A minibinder against a fungal kinesin light chain

Target: METRKRKLGDDHPRTLSSMARLAATYSNQGRWEEAEKLEVQVMEIRKTKLGEDHPDTLSSMAHLAATYSDRGRWEEAEKLEVQVMETRKRKLGDDHPRTLSSMTRLAAYSNQGRRKEAEQLEVQMMKTRKTKLGESHPDTLTNHYG

Starting binder: MTLQELLERLFREGIRSPDAAADIFREVIGSKDLRLLDVIVDMYSERYGLDEEEEESIIAAIKRMIANGQIEPPEAFDLIRRLFEARR

Backbone model:
């Protein structure tokens, strides 16, 4: 079986995929510094070669955001996930599963690291739900950001 | 309860584990919204580092099995979990 090529060139697609998988392994082991270094490298190369909107670039950004979140760096995680979520909304639509996944993660990062931004996102989502579903939720008193 | 509301609840309760999320989805919604499959596979892929080609292949195969009547949607959540557990 052909294994992923070791670095014949740093920016070869198979090499980048192998680096991304290694970074995920490091992250699962709690080796977040090593994961971050690889994820940043992969993400930057993919941005340059494929563009910021490419699905592989978005995936790299999401992986790096998750690593930042595990390390408690929620502002940095939020910044990356905002880009991912906005791009997926534009390309895939608001109801697409990958867009929904990004929205959930963004709300998480915002809620953990920035109370004010989390409140703004929460109010926005509450307004959408209440408009569509009518009032049935005890949280209506928190909807002041409109 | 909408899919978006369910996901927001899962997140607020600190449920970041794909396994815990899959259990909740199976119990609450009955897996009628096939978008839950994509969300769950995405969560597992991010946790286990699958590349997009492999992720898309898994999603397509499961949806094809459901469309052909080979598996019911609630069974798909257990299948996804087992496939990712076998990779680790």
């Amino acid at each position: 079986m052909e294994t992923r090529k070791r670095k014949l060139g740093d920016d070869h697609p198979r090499t980048l995929s192998s680096m991304a998988r290694l970074a995920a392994t490091y992250s699962n082991q709690g080796r977040w510094e090593e994961a971050e270094k690889l994820e940043v490298q992969v993400m930057e190369i993919r941005k340059t070669k494929l563009g910021e909107d490419h699905p592989d670039t978005l995936s790299s950004m999401a992986h790096l955001a998750a690593t930042y979140s595990d390390r408690g760096r929620w502002e940095e995680a939020e910044k990356l996930e905002v880009q991912v979520m906005e791009t997926r909304k534009r390309k895939l639509g608001d109801d697409h599963p990958r867009t929904l996944s990004s929205m959930t993660r963004l709300a998480a990062y915002s809620n953990q690291g920035r109370r004010k931004e989390a409140e703004q996102l929460e109010v926005q989502m509450m307004k959408t739900r209440k408009t569509k579903l009518g009032e049935s939720h005890p949280d209506t008193l928190t909807n002041h950001y409109g | 309860m909408t899919l978006q509301e369910l996901l927001e609840r899962l997140f607020r309760e600190g449920i970041r584990s794909p396994d815990a999320a899959a259990d909740i989805f199976r119990e609450v919604i009955g897996s009628k919204d096939l978008r839950l499959l994509d969300v769950i596979v995405d969560m597992y892929s991010e946790r286990y580092g699958l590349d997009e080609e492999e992720e898309e292949s898994i999603i397509a195969a499961i949806k094809r099995m459901i469309a052909n009547g080979q598996i019911e949607p609630p069974e798909a959540f257990d299948l996804i979990r087992r496939l990712f557990e076998a990779r680790r």

The site is a largely helical surface of the light chain, where arginines lie among small and nonpolar side chains. The 88-residue binder meets it with helices 1, 3 and 4 and the loop between the latter two. Binder D38 and V39 rest on target P97, while binder D42, E46, D51 and E55 pair with target arginines. All structures and binding outcomes here come from computation, and none has been measured. Each mutant is made from the best design so far, the incumbent, and compared with it. Swaps are always in the binder.

I59F enlarges a helix 4 residue that has no steady contact with the target. The predicted effect on binding is unfavorable. The mutant has no reliable pose, and the contacts offer no explanation.

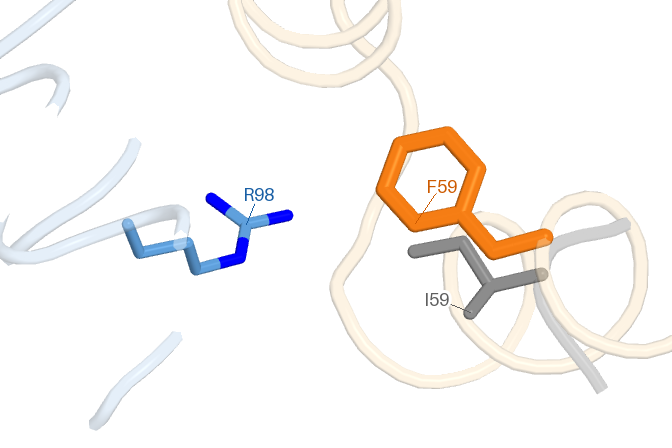
I59F near target R98, with the old side chain gray, the new one orange and target residues blue. These views use one predicted model apiece and draw its polar contacts as dashes; the description keeps to bonds found in a majority of the models.

L3F replaces a helix 1 leucine that grazes target L100. Taken on its own, it appears to disfavor binding in the model. No placement is convincing, and the rigid ring may fit less well than leucine.

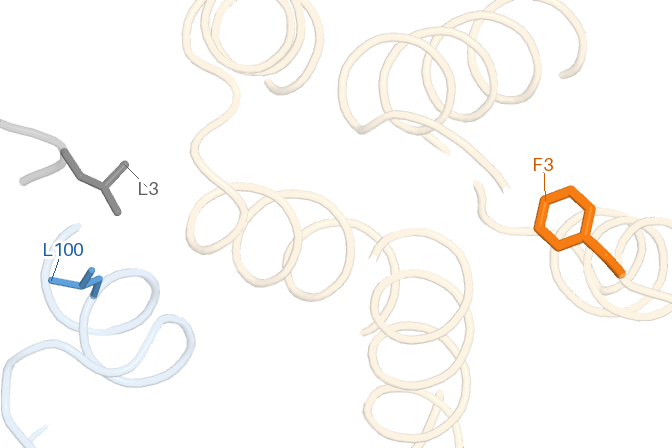
L3F beside target L100, laid onto the incumbent's pose.

R12T/G49A/E55M changes a helix 1 arginine without steady contact, a loop glycine that brushes target R21 and A24, and the helix 4 glutamate paired with target R98. Predicted recognition is poorer, and the pose is uncertain. Methionine cannot keep the salt bridge, though any of the swaps could be responsible.

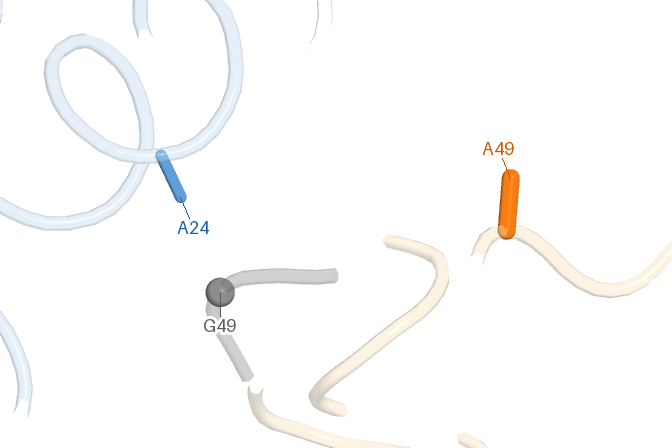
G49A beside target A24, laid onto the incumbent's pose.

L3V shortens the leucine at the edge of target L100. The binder's computed hold is weaker, without a dependable pose. Since both larger and smaller side chains fare worse, leucine's shape may matter here.

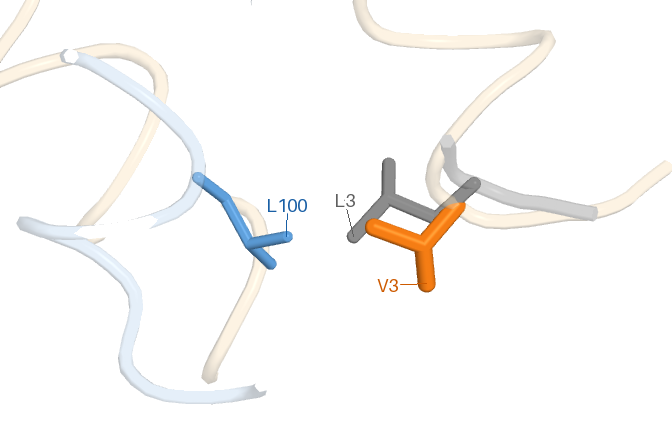
L3V beside target L100.

E5R/L7K/G49Y alters E5, which has no steady contact, L7, which skims target L100 and T104, and the glycine near target R21 and A24. The prediction is unfavorable, and the docking unresolved. Added positive charge may suit this arginine-rich site poorly, or the loop may need glycine's flexibility.

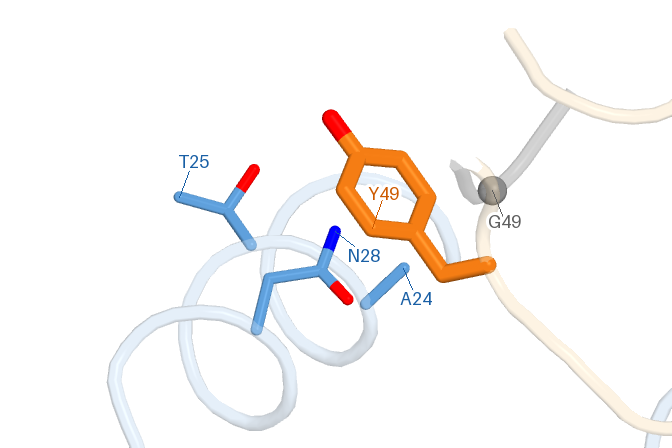
G49Y with target A24, T25 and N28, laid onto the incumbent's pose.

L7F/F11R/E46D changes L7 again, along with F11, which lies against target A107, and E46 in helix 3, which meets target H63 and pairs with R105. The set appears binding-neutral in the model, and the incumbent stays. Without a trustworthy pose, this says little about the individual swaps.

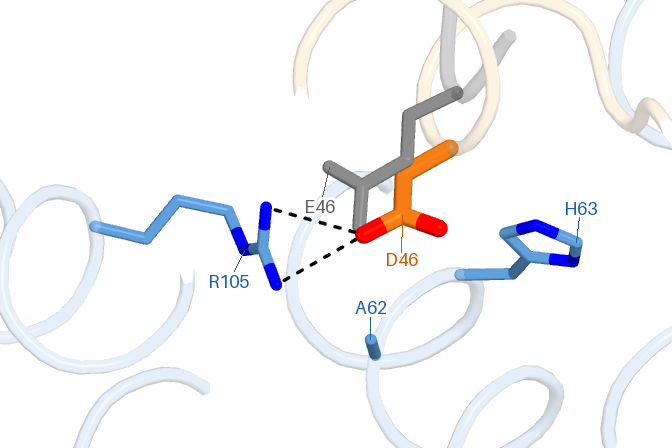
E46D with target A62, H63 and R105.

D42E lengthens a helix 3 aspartate that hydrogen-bonds to target S101 and pairs with R105. Predicted recognition is poorer, and no firm pose emerges. The charge is unchanged, so the extra methylene probably puts the carboxylate out of register with its partners.

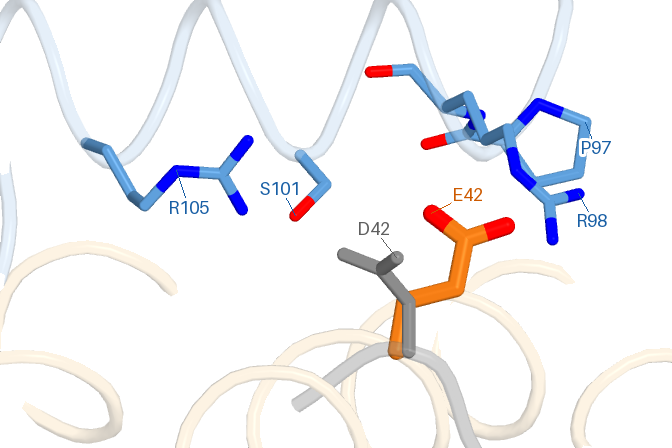
D42E with target P97, R98, S101 and R105.

K32G/V39F/E52Y changes a loop lysine without steady contact, the helix 3 valine on target P97, and a helix 4 glutamate that lies on target P55 near the like charge of D56. The modelled hold is stronger, and this mutant becomes the incumbent. F39 covers target P97 and S101. Y52 lies against target P55 and R98, with a backbone hydrogen bond to D56, while G32 remains out of contact. Binder D42 gains a salt bridge to target R88. Broader packing and relief of repulsion are plausible causes, but the swaps share the credit.

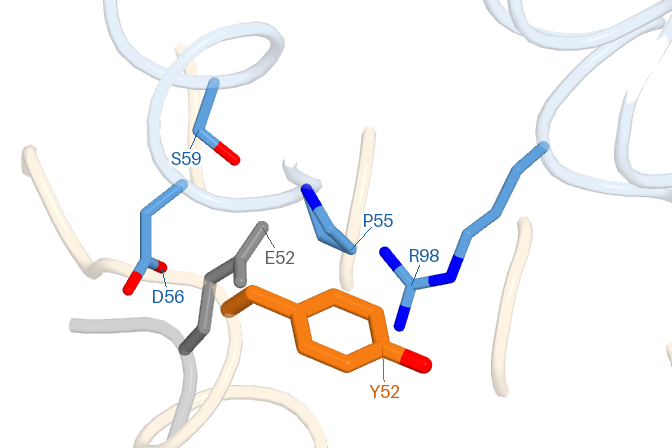
E52Y with target P55, D56, S59 and R98.

E8A/F39V/E46D alters E8, which has no steady partner, F39 on target P97 and S101, and E46, now against target A66 and R105. Essentially no effect is predicted, and the incumbent stays. V39 retains target S101, D46 makes only glancing contacts, and D42 loses target R88. Binder L7 and F11 gain packing on target T104 and A108 respectively, perhaps compensating.

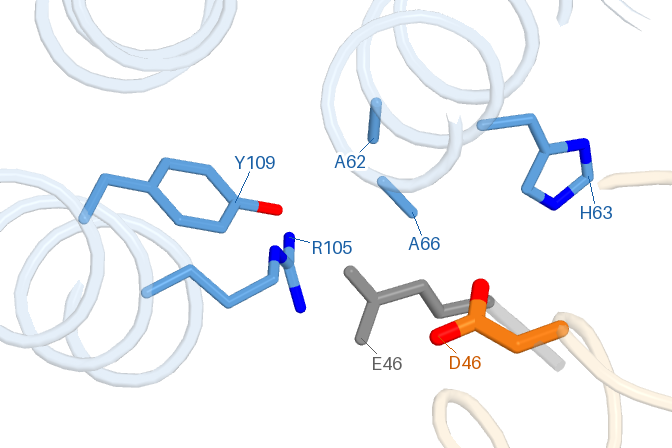
E46D with target A62, H63, A66, R105 and Y109.

R16F/F39S/S45R changes a loop arginine without steady contact, F39 over target P97 and S101, and a serine just reaching target H63. Together they appear to disfavor binding strongly in the model, leaving no credible pose. Serine gives up nonpolar packing, and R45 adds positive charge facing the site; either could contribute.

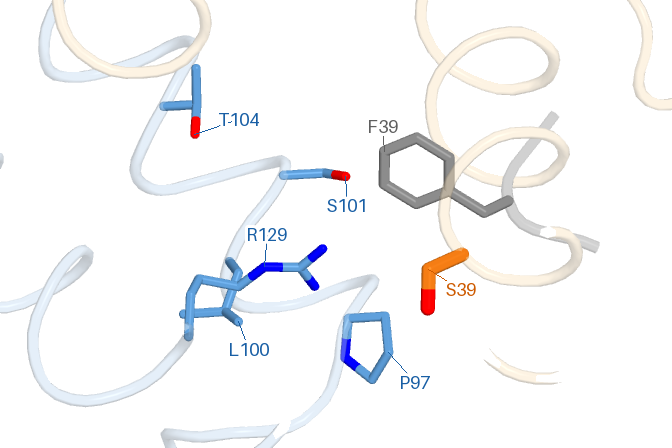
F39S with target P97, L100, S101, T104 and R129.

F11V shrinks the helix 1 residue resting on target T104 and A107. Predicted recognition is far better, and the mutant takes over as incumbent. Valine keeps the same partners. Binder E46 regains its salt bridge to target R105 but leaves A66, and D42 loses target R88. The contacts alone do not explain so large a gain; a compact side chain may let the helices seat more comfortably.

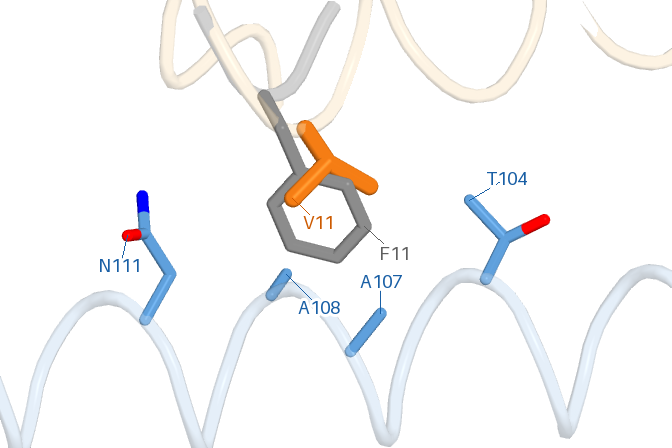
F11V with target T104, A107, A108 and N111, the old binder laid onto the new pose.

R12Y/E46K/L50Q changes R12, which brushes target R115, E46, which meets target H63 and R105, and a loop leucine skimming target R21 and H63. The computed hold is much weaker, with no settled pose. Lysine facing target R105 would turn attraction into repulsion, although that swap is not tested alone.

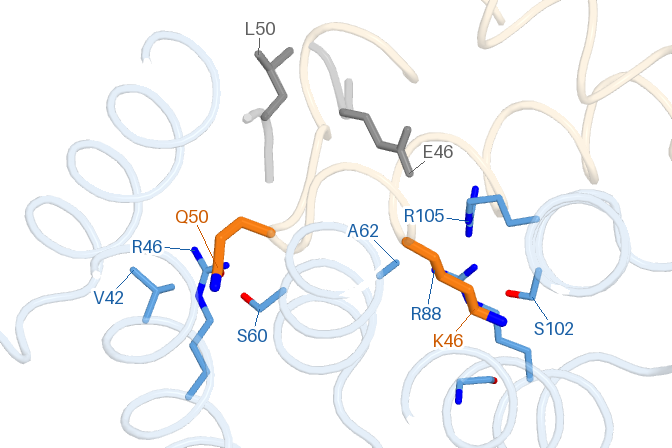
E46K/L50Q with target residues including R46, A62, R88 and R105, laid onto the incumbent's pose.

N68S shortens a helix 4 residue with no steady target contact. The model finds no appreciable effect, and the incumbent stays. Binder E55 loses its packing on target R98, but the serine itself remains outside the interface, which probably explains the indifference.

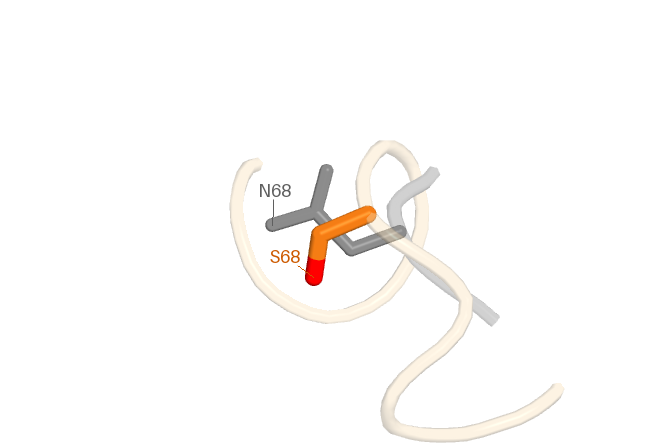
N68S, with no target residue close enough to be drawn.

L3Y/D38E/Y52D alters L3 near target L100, D38 on target P97, and Y52, which meets target P55, D56 and R98. The combination appears to disfavor predicted binding heavily. Y3 packs against target L100, E38 stays on P97, and D52 forms a salt bridge with R98. However, the backbone bond to target D56 disappears, as does binder R35's bond to the target D95 backbone. Returning an acid near target D56 may cost more than the new bridge provides.

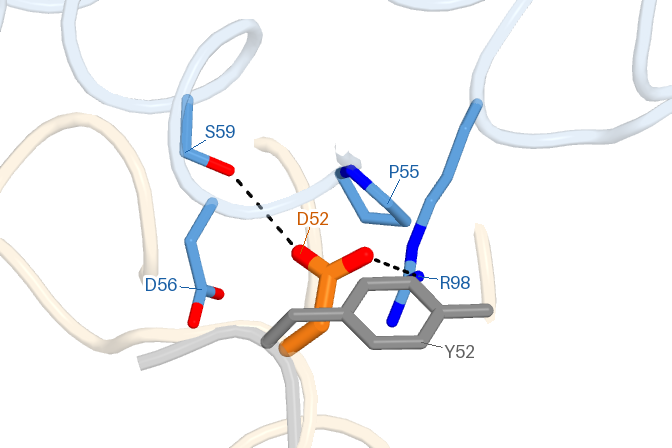
Y52D with target P55, D56, S59 and R98.

F39R replaces the ring that now spans target L100, S101 and T104. Modelled recognition is far poorer, and the binder finds no reliable position. A charged group probably suits neither this partly nonpolar patch nor the target arginines around it.

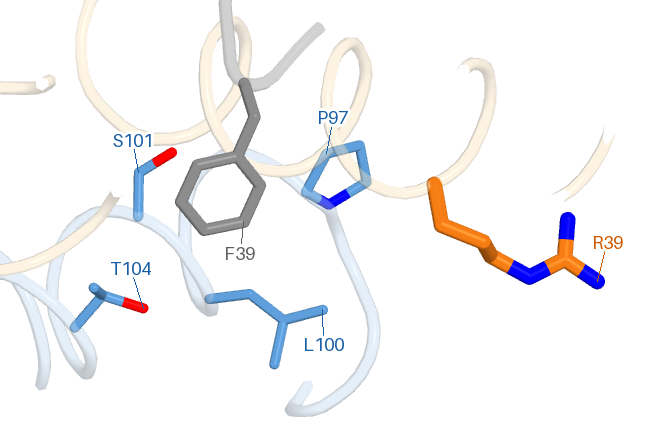
F39R with target P97, L100, S101 and T104, laid onto the incumbent's pose.

F39N/E46V/Y52Q replaces that same ring, the glutamate on target H63 and R105, and the tyrosine on target P55 and R98. The predicted hold is much weaker. The pose shifts, and binder V11 leaves target A107. N39 hydrogen-bonds to target S101 and the P97 backbone, V46 lies against target A62, H63 and R105, and Q52 lacks the bond to target D56. The new polar contacts apparently cannot replace the aromatic packing, though the swaps act together.

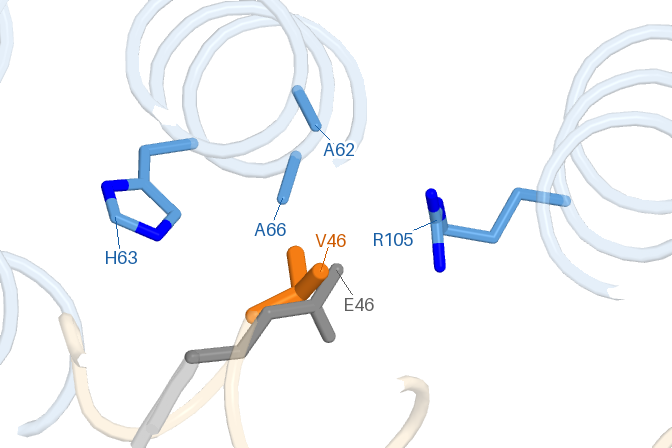
E46V with target A62, H63, A66 and R105.

V11L/R16V/E54W changes V11 on target T104 and A107, R16 at the edge of target Y109, and the helix 4 glutamate paired with target R21. The prediction is strongly unfavorable. L11 keeps valine's partners, V16 only brushes the target, and W54 has no steady contact. Binder D42 recovers target R88, but the lost bridge to R21 or renewed bulk at position 11 may outweigh that.

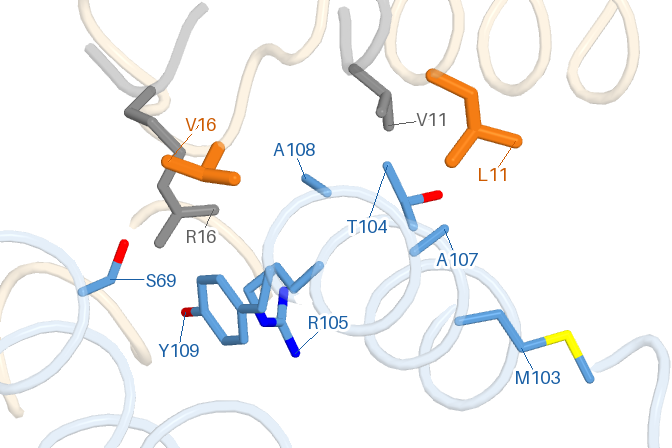
V11L/R16V with target residues including T104, A107, A108 and Y109.

L7I/E46V changes the leucine skimming target L100 and T104 and the glutamate that meets target H63 and pairs with R105. The pair appears to favor binding in the model and becomes the incumbent. I7 packs against target L100, and V46 against A62 and R105. Binder L3 gains target P97, and D42 regains R88. Closer nonpolar fit may repay the lost salt bridge, though neither swap is isolated. E46V is also in the much weaker F39N/E46V/Y52Q, which suggests that the other swaps caused that loss.

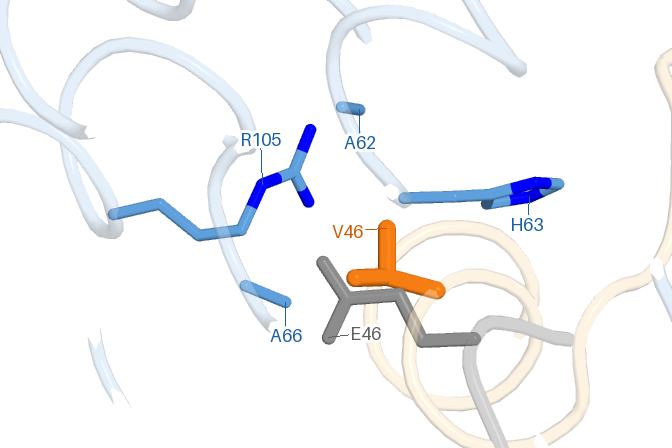
E46V with target A62, H63, A66 and R105.

F39N alone removes the ring from target L100, S101 and T104. Predicted recognition is far poorer. Asparagine keeps only a hydrogen bond to target S101, supporting the inference that this position needs nonpolar packing.

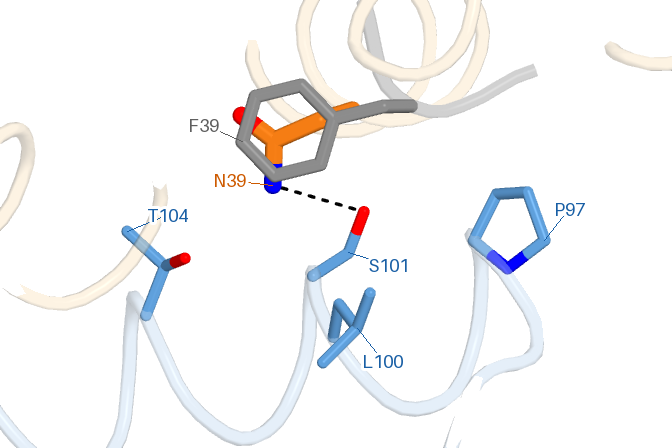
F39N with target P97, L100, S101 and T104.

The best design overall carries L7I/F11V/K32G/V39F/E46V/E52Y. It is predicted to bind far better than the start, with a confidently modelled interface.

Final binder: MTLQELIERLVREGIRSPDAAADIFREVIGSGDLRLLDFIVDMYSVRYGLDYEEEESIIAAIKRMIANGQIEPPEAFDLIRRLFEARR

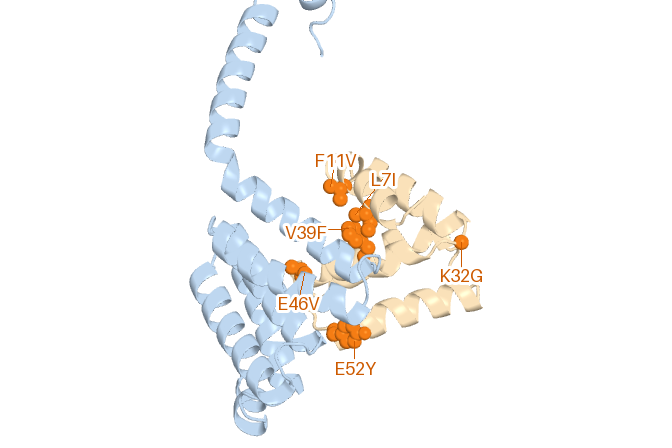
The final complex, with the target pale blue, the binder pale orange and side chains that differ from the start as orange spheres.

The predictions favor nonpolar cover for the target surface from P97 to A107. Binder position 39 needs a hydrophobic side chain: phenylalanine serves, valine is tolerated in one combination, and arginine and asparagine fare badly. Helix 1 does best with leucine at 3, isoleucine at 7 and a compact valine at 11. Valine at 46 and tyrosine at 52 extend the packing, although their support comes from combined swaps.

Around this packing, the modelled interface relies on well-placed acids. Binder D42 engages target R88, R98, R105 and S101, and aspartate is preferred there to glutamate. Binder D51 pairs with target R46, E54 with target R21, and E55 and E56 with target R98. The predictions argue against polar residues at 39, aromatic bulk at 3 or 11, an acid at 52 beside target D56, and new positive charge facing the target's arginines.